Mutating a nanobody against a DUF3969 family protein

The target is a DUF3969 family protein from Deinococcus pimensis: MTENVRMTLDMDVKSNETVLLTLLLGLLDVVERGVVHVDDAERMLLHPFRNARLAALGVRPEVLELLEASFFLGDTWRLGDASFRSTLKQLREGALMCLTAESPAPLRVRLSVEGT

The starting nanobody, numbered sequentially along the chain rather than by an antibody scheme: EVQLVESGGGTVQPGGSLRLSCEVSGTTSNDYKAGWDRQAPGKQRELVATITPLGSTLYADSVKGRFAISRDKDKNTVYLEMNNLKPEDTAVYYCDVFYDVDDDFDYEKSWGQGTQVTVSS

Here is the predicted structure of the unmutated complex.
Amino acid sequence: MTENVRMTLDMDVKSNETVLLTLLLGLLDVVERGVVHVDDAERMLLHPFRNARLAALGVRPEVLELLEASFFLGDTWRLGDASFRSTLKQLREGALMCLTAESPAPLRVRLSVEGT
Amino acid sequence: EVQLVESGGGTVQPGGSLRLSCEVSGTTSNDYKAGWDRQAPGKQRELVATITPLGSTLYADSVKGRFAISRDKDKNTVYLEMNNLKPEDTAVYYCDVFYDVDDDFDYEKSWGQGTQVTVSS
Repeated sequence: MTENVRMTLDMDVKSNETVLLTLLLGLLDVVERGVVHVDDAERMLLHPFRNARLAALGVRPEVLELLEASFFLGDTWRLGDASFRSTLKQLREGALMCLTAESPAPLRVRLSVEGT
Repeated sequence: EVQLVESGGGTVQPGGSLRLSCEVSGTTSNDYKAGWDRQAPGKQRELVATITPLGSTLYADSVKGRFAISRDKDKNTVYLEMNNLKPEDTAVYYCDVFYDVDDDFDYEKSWGQGTQVTVSS
């Protein structure tokens, strides 16, 4: 019934963390605003299931730890608004710290779109 | 299909202990987030504890320091050790898992049937 559309971000290895962290920050913002449900965000990106593959691509341990910690976001939502807001803030601050620790370099990313 | 079977419930006196087990089957991996919910009669289902694939844990404030979630990856079993039980812990306890499906962009959550815990004064 559901057809998939493939959209791919092609990037060099130096860009992979910046793209990942940017996606993380964007997803945190739309979850905070209630535009995307936290369960959908966890299905999308906020989990550590791909961490071994990301490590092989050179993603730093602190970024991988953010993905692990992000998997609690839905749980903290269920625990209460204060817990949820605190976790969101910590994840956002952690992602921004990872971004500002990077050396400046050209971002080499291209979006590719394919249909099924 | 993933199947979850809870066991270990029962009736205990206040201050007593129980250990709940949740046997997980039907998955090709033991890399999942697992948790325990509970629901008392006439109340909303609430989170009790959760454990990530890498072993980090989170607890509801009402059970922190008394309950411990753990898992045995070899037996594909999730445990909830409940100590110093109180009458307000009386509920049906449900195991859940949140796992990656064999798909490029999706995963699913599954729930068990529940096991009754009764703490009588």

All structures and changes in binding are computed predictions, and none has been checked by experiment.

Q: Step 1 makes T50P and L58I in the nanobody's CDR2 and F98L in CDR3. How does it compare with the start?

A: Predicted affinity is about the same, so the start remains the incumbent. Pro50 lies against the target's Phe72 and Asp75, as threonine did. Ile58 keeps Phe72 but loses leucine's reach to Asp75 and Leu79, and Leu98 gives up phenylalanine's contacts with target Glu42 and Phe71. This thinner packing carries no evident net cost.

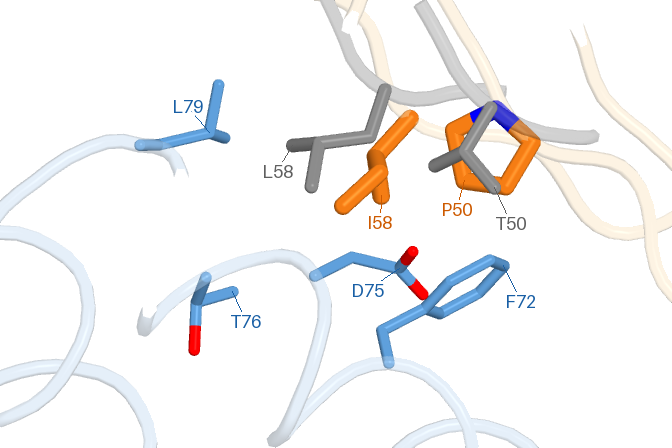
L58I and T50P beside target Phe72, Asp75, Thr76 and Leu79, with old side chains gray, new ones orange and target residues blue. Only one of the repeated predictions is pictured each time, with dashes for its possible hydrogen bonds; the text follows the consensus of the predictions, so the two can differ.

Q: Step 2 combines D31K in CDR1, L54G in CDR2 and F105D in CDR3. What happens?

A: The design is predicted to bind better and becomes the incumbent. Phe105 only grazed the target, whereas Asp105 forms a salt bridge with its Arg53. Gly54 replaces leucine's packing on target Glu68 with a backbone hydrogen bond, and position 31 only brushes target Phe49 either way. Bringing a carboxylate to an arginine-rich patch is a plausible source of the gain, though no mutation is tested alone.

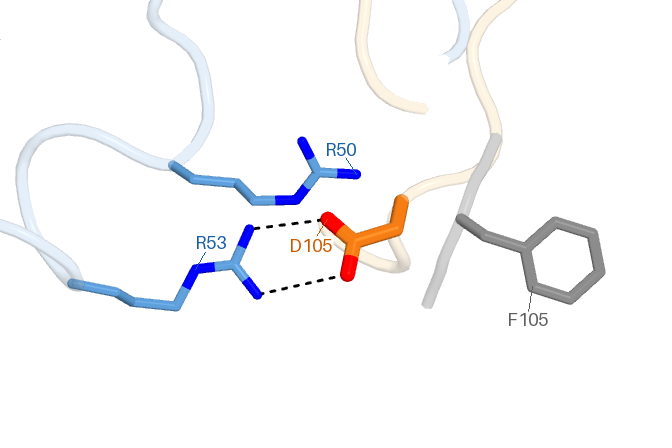
F105D near target Arg50 and Arg53, with the old binder laid onto the new pose.

Q: What comes of step 3, T28S in CDR1 with F98M in CDR3?

A: The calculation has no clear preference, and the incumbent stays. Neither residue at 28 holds a steady contact. The ring of Phe98 rests on target Arg43, Phe49 and Phe71, while the flexible methionine keeps only Phe71. The binder's Asp106 gains a salt bridge to Arg43 as its Lys33 loses one to target Glu42, changes that may offset each other.

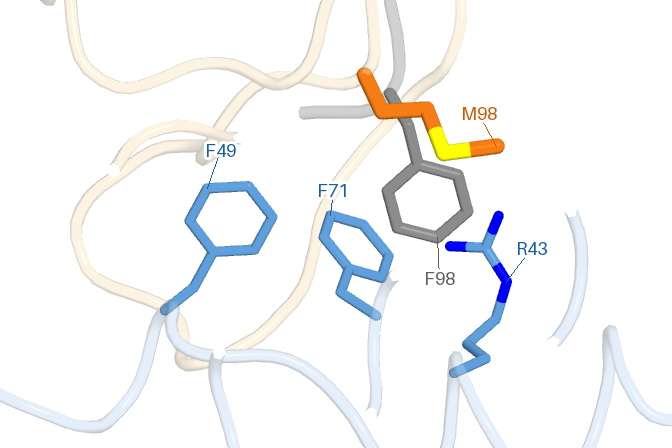
F98M with target Arg43, Phe49 and Phe71.

Q: Step 4 makes D100E and Y107F, both in CDR3. How does it fare?

A: Predicted affinity holds level, and neither mutation is kept. The longer Glu100 packs against target Phe49, which aspartate only skimmed. Phe107 retains tyrosine's packing on target Arg43, His47 and Phe49, though the backbone hydrogen bond to Arg43 disappears. The ring seems to matter more here than its hydroxyl.

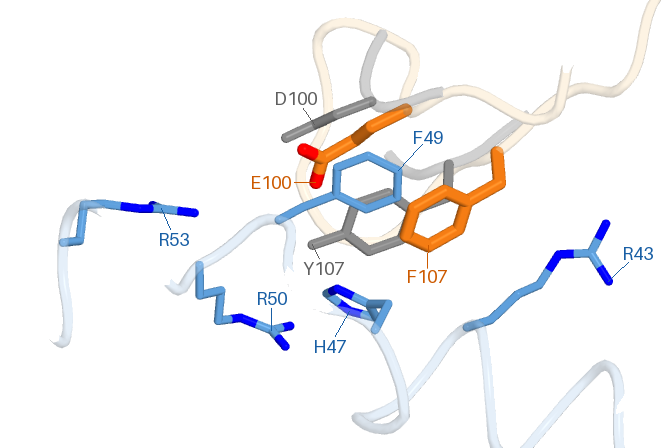
Y107F and D100E among target Arg43, His47, Phe49, Arg50 and Arg53.

Q: What is the effect of step 5, Y59F in CDR2 with F98Y and Y99E in CDR3?

A: No real change in affinity is expected, so the incumbent stands. Positions 59 and 99 remain peripheral, just reaching target Leu79 and Phe49 respectively. Tyr98, like methionine before it, keeps only Phe71. Again the binder's Asp106 pairs with target Arg43 while its Lys33 parts from Glu42.

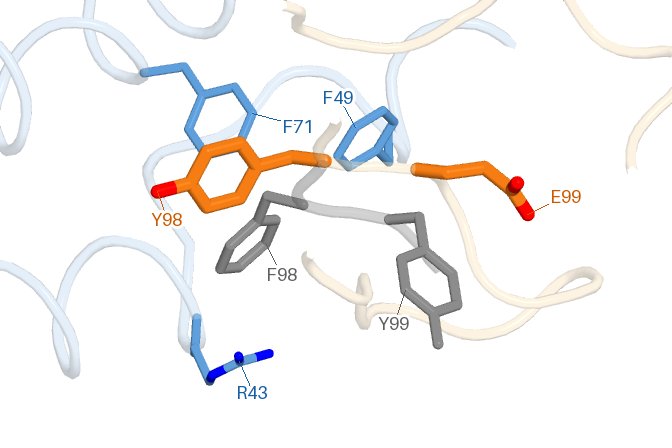
F98Y and Y99E beside target Arg43, Phe49 and Phe71.

Q: Step 6 pairs G54R in CDR2 with D104G in CDR3. Which way does the prediction go?

A: Predicted affinity rises, and this design takes over as incumbent. Arg54 keeps the backbone hydrogen bond to target Glu68 and adds side-chain packing on it. Asp104 had no steady contact, but Gly104 edges up to target His47, Phe49, Arg50 and Arg53, and the binder's Asp103 gains a backbone hydrogen bond to Arg53. Glycine's freedom may let the loop settle closer. Some contacts go, including the salt bridge from binder Lys33 to target Glu42.

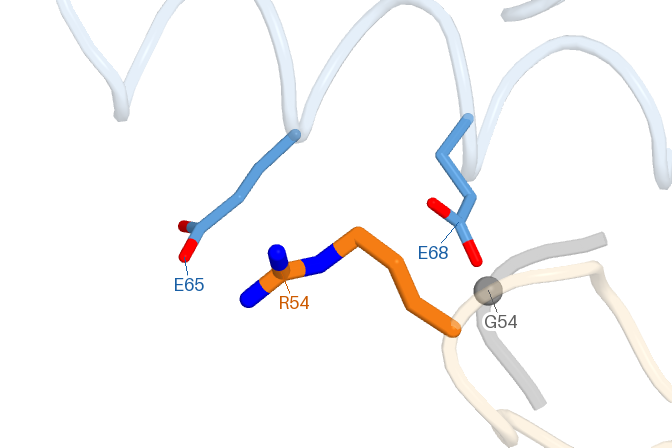
G54R near target Glu65 and Glu68.

Q: How about step 7, with K31G in CDR1, Y59F in CDR2 and Y107W in CDR3?

A: It is predicted to bind about as well as the incumbent, which is retained. Positions 31 and 59 stay at the fringe. Trp107 covers the same target residues as tyrosine, namely Glu42, Arg43, His47, Phe49 and Phe71, with a hydrogen bond to the backbone of Glu42 replacing one to that of Arg43. A larger ring apparently fits without adding much.

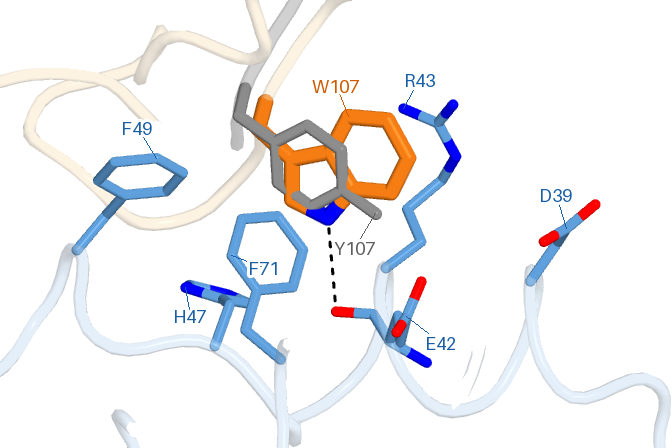
Y107W among target Asp39, Glu42, Arg43, His47, Phe49 and Phe71.

Q: Step 8 introduces S29D in CDR1 and D100P in CDR3. What follows?

A: The pair is expected to enhance affinity, and both mutations pass into the new incumbent. The contacts do not explain why: position 29 has no steady partner before or after, and Pro100 lies on target Phe49 as aspartate did. Proline may stiffen CDR3 in a useful shape and suit an aromatic neighbor better than a carboxylate does, but Asp29 could also contribute.

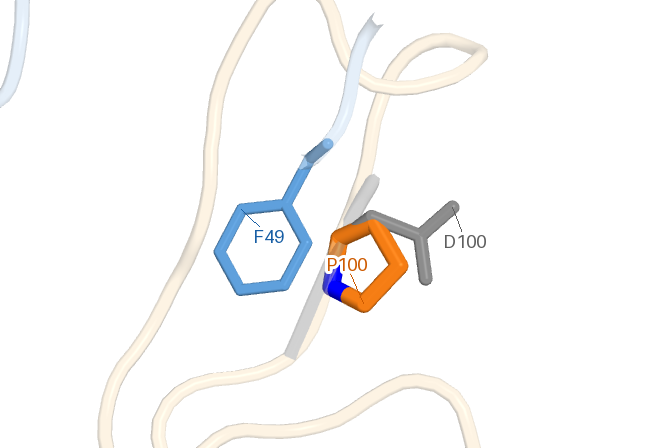
D100P against target Phe49.

Q: Step 9 tries R54G in CDR2 with F98I in CDR3. What is the result?

A: Predicted affinity barely moves, leaving the incumbent in place. Arg54, by now modelled in a salt bridge with target Glu68, gives way to a glycine that keeps only the backbone hydrogen bond. Ile98 touches target Phe49 as well as Phe71, and the binder's Pro53 also reaches Phe49. Either the new packing compensates or the salt bridge is worth little.

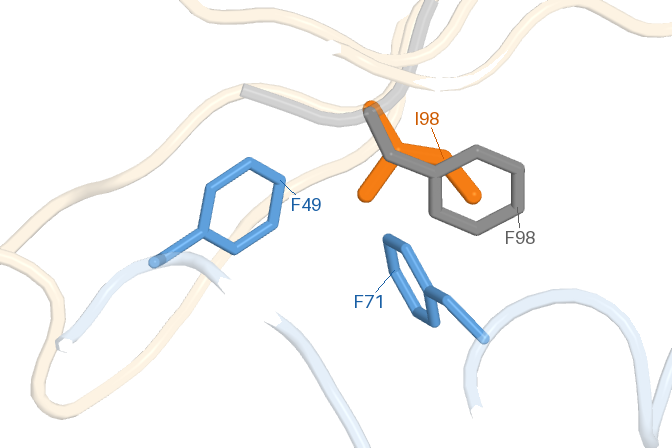
F98I with target Phe49 and Phe71.

Q: In step 10, F98I comes with N30G in CDR1 instead. How does that compare?

A: The calculation rates it level with the incumbent, and it is set aside. Position 30 has no lasting contact with either residue. Ile98 again adds target Phe49 to Phe71, this time with Arg54 intact, so the extra packing seems to offer little.

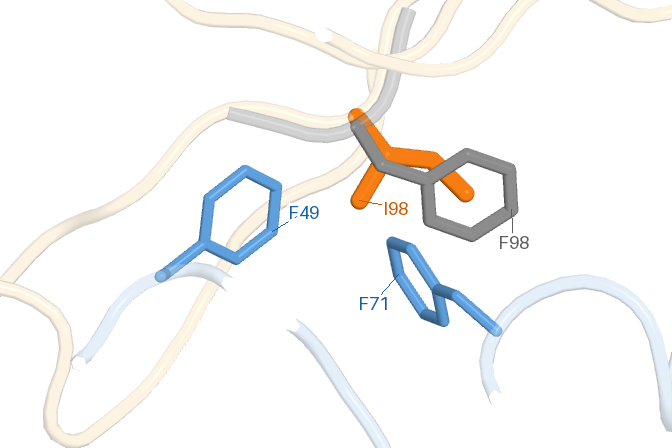
F98I beside target Phe49 and Phe71.

Q: What happens when step 11 joins N30G, R54G and F98I?

A: Predicted binding is essentially unchanged, as is the incumbent. Gly30 makes no steady contact, Gly54 holds target Glu68 through the backbone alone, and Ile98 spans target Phe49 and Phe71. Combining them reveals no hidden benefit.

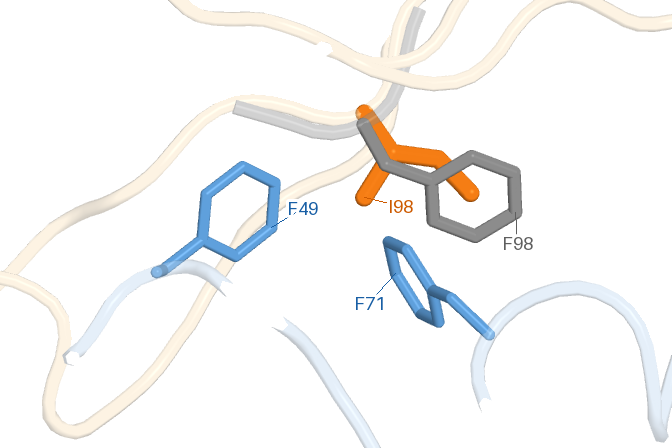
F98I and the target's Phe49 and Phe71.

Q: Step 12 changes neighboring CDR3 residues with Y99Q and P100T. What does the calculation say?

A: Predicted affinity falls, and the incumbent is kept. Gln99 loses tyrosine's faint touch on target Phe49, while Thr100 still packs there. So small a contact change hardly explains the drop. Since step 5 tolerated glutamate at 99, losing proline's backbone constraint is the likelier cause. That would fit step 8, although neither step isolates position 100.

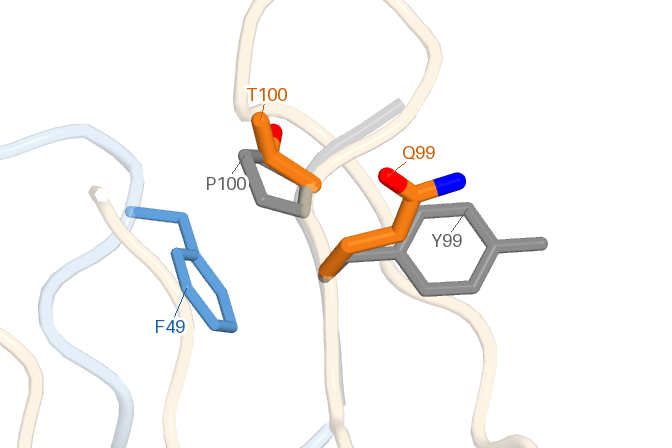
P100T and Y99Q near target Phe49.

Q: Step 13 applies N30G and R54G, leaving Phe98 alone. How does it do?

A: Affinity is expected to stay much the same, so nothing is carried forward. Position 30 still has no steady partner, and Gly54 sheds the packing and salt bridge with target Glu68. The binder's Pro53 again reaches target Phe49. Arginine looks dispensable even without Ile98, which points indirectly to D104G as the more useful mutation of step 6.

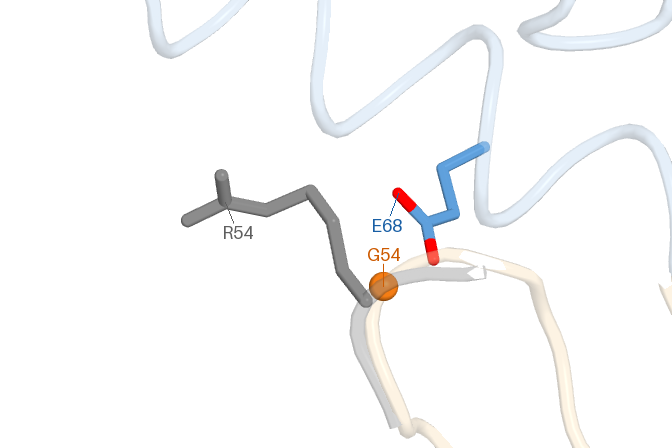
R54G beside target Glu68.

Q: Step 14 places D103W and G104P in CDR3. What is the outcome?

A: The design is disfavored by the calculation and dropped. Trp103 only grazes target Arg53, losing the backbone hydrogen bond, and Pro104 drifts from the surface that glycine skimmed. The binder's Asp105 loses its salt bridge and backbone hydrogen bond to target Arg50, and its Tyr107 leaves target Glu42. A bulky ring beside a rigid proline probably distorts this turn, though the blame cannot be divided.

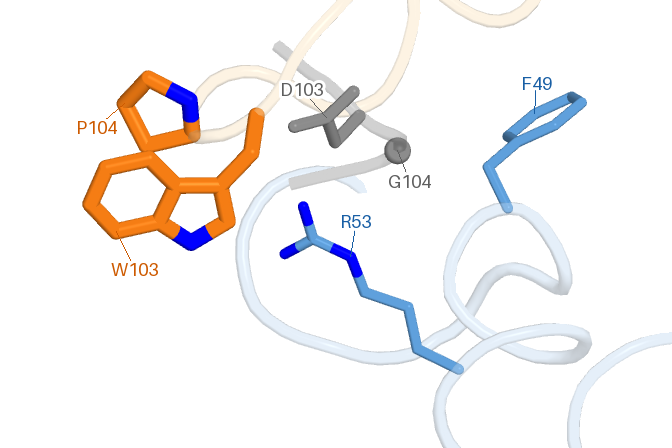
D103W and G104P with target Phe49 and Arg53.

Q: What results from step 15, K31D in CDR1 together with R54G and F98I?

A: Predicted affinity is comparable, and the incumbent holds. Asp31 brushes target Phe49 as lysine did, despite the reversed charge. Gly54 again keeps just its backbone bond to target Glu68, and Ile98 meets Phe49 and Phe71.

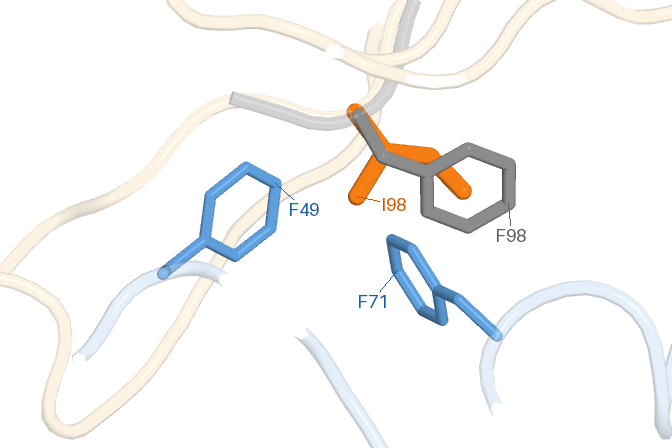
F98I next to target Phe49 and Phe71.

Q: Step 16 uses only K31D and R54G. Where does that leave the design?

A: It is predicted to bind neither better nor worse, and is not adopted. Asp31 stays marginal to target Phe49, and Gly54 forgoes the salt bridge to target Glu68. Removing both positive charges costs nothing evident, even without new packing elsewhere.

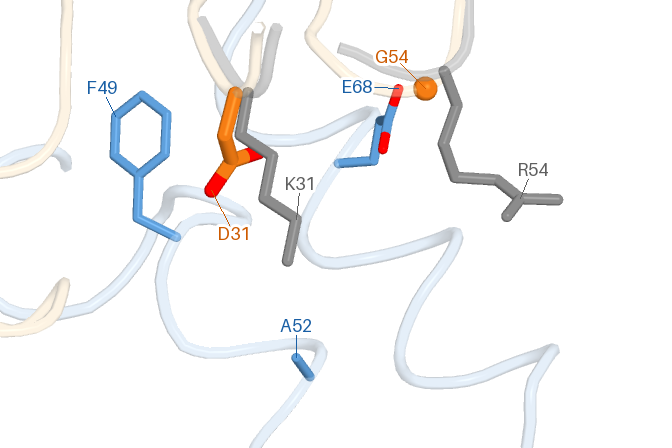
R54G and K31D with target Phe49, Ala52 and Glu68.

Q: Step 17 couples K31D with F98I. How does it compare?

A: The calculation again finds little difference, and the incumbent remains. Asp31 only skims target Phe49, while Ile98 packs on Phe49 and Phe71. Restoring the original aspartate is repeatedly tolerated, which suggests that D31K contributed little in step 2.

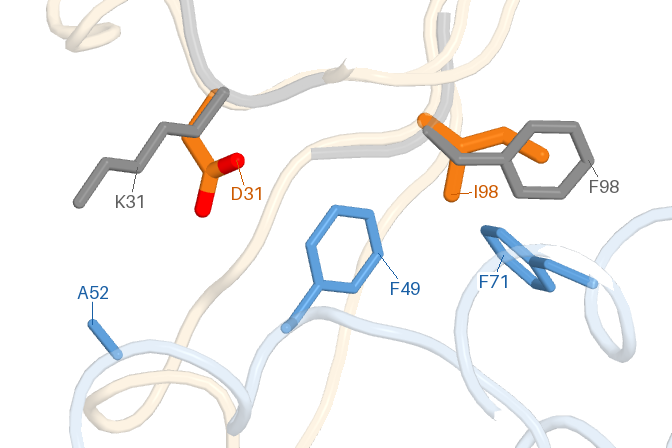
F98I and K31D with target Phe49, Ala52 and Phe71.

The best design overall comes from step 8. It carries S29D, D31K, L54R, D100P, D104G and F105D, has a confidently modelled interface, and is predicted to bind far better than the start.

Its sequence: EVQLVESGGGTVQPGGSLRLSCEVSGTTDNKYKAGWDRQAPGKQRELVATITPRGSTLYADSVKGRFAISRDKDKNTVYLEMNNLKPEDTAVYYCDVFYPVDDGDDYEKSWGQGTQVTVSS

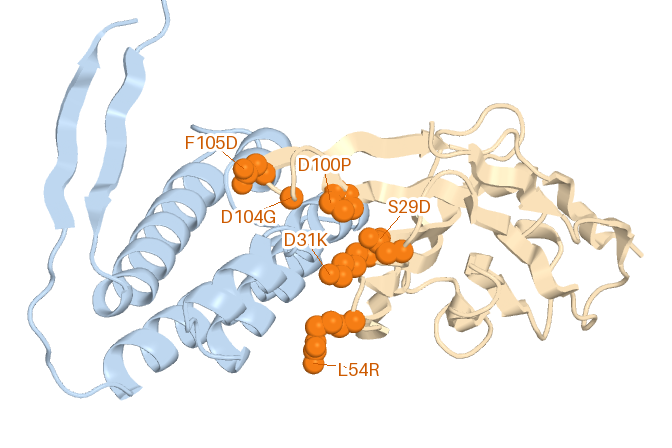
The whole final complex, with the target pale blue, the binder pale orange and side chains that differ from the start as orange spheres.

What does this target want? The predictions favor acidic residues facing its arginines: binder Asp105 with Arg50 and Arg53, Asp106 with Arg43, and framework Asp37 with Arg78. They also favor an aromatic ring at binder position 107, over target Glu42, Arg43, His47, Phe49 and Phe71. Proline at 100, on Phe49, and glycine at 104 appear to give CDR3 a suitable shape, though each arrived with another mutation.

Along the target's helix from Glu68 to Leu79, the models retain binder Lys33 paired with Asp75 and Thr52 hydrogen-bonded to Glu68, while Leu47, Thr50, Ser56 and Leu58 cover the patch around Phe72, Asp75 and Leu79. Most of these were never varied, so their importance is inferred from contacts. Position 54 can be glycine or arginine, position 98 accepts various hydrophobic side chains, and the CDR1 positions tried from 28 to 31 seem permissive.

The calculation disfavors replacing Tyr99 and Pro100 together with glutamine and threonine, and putting bulk and rigidity into positions 103 and 104, next to the aspartate that engages the target's Arg50 and Arg53.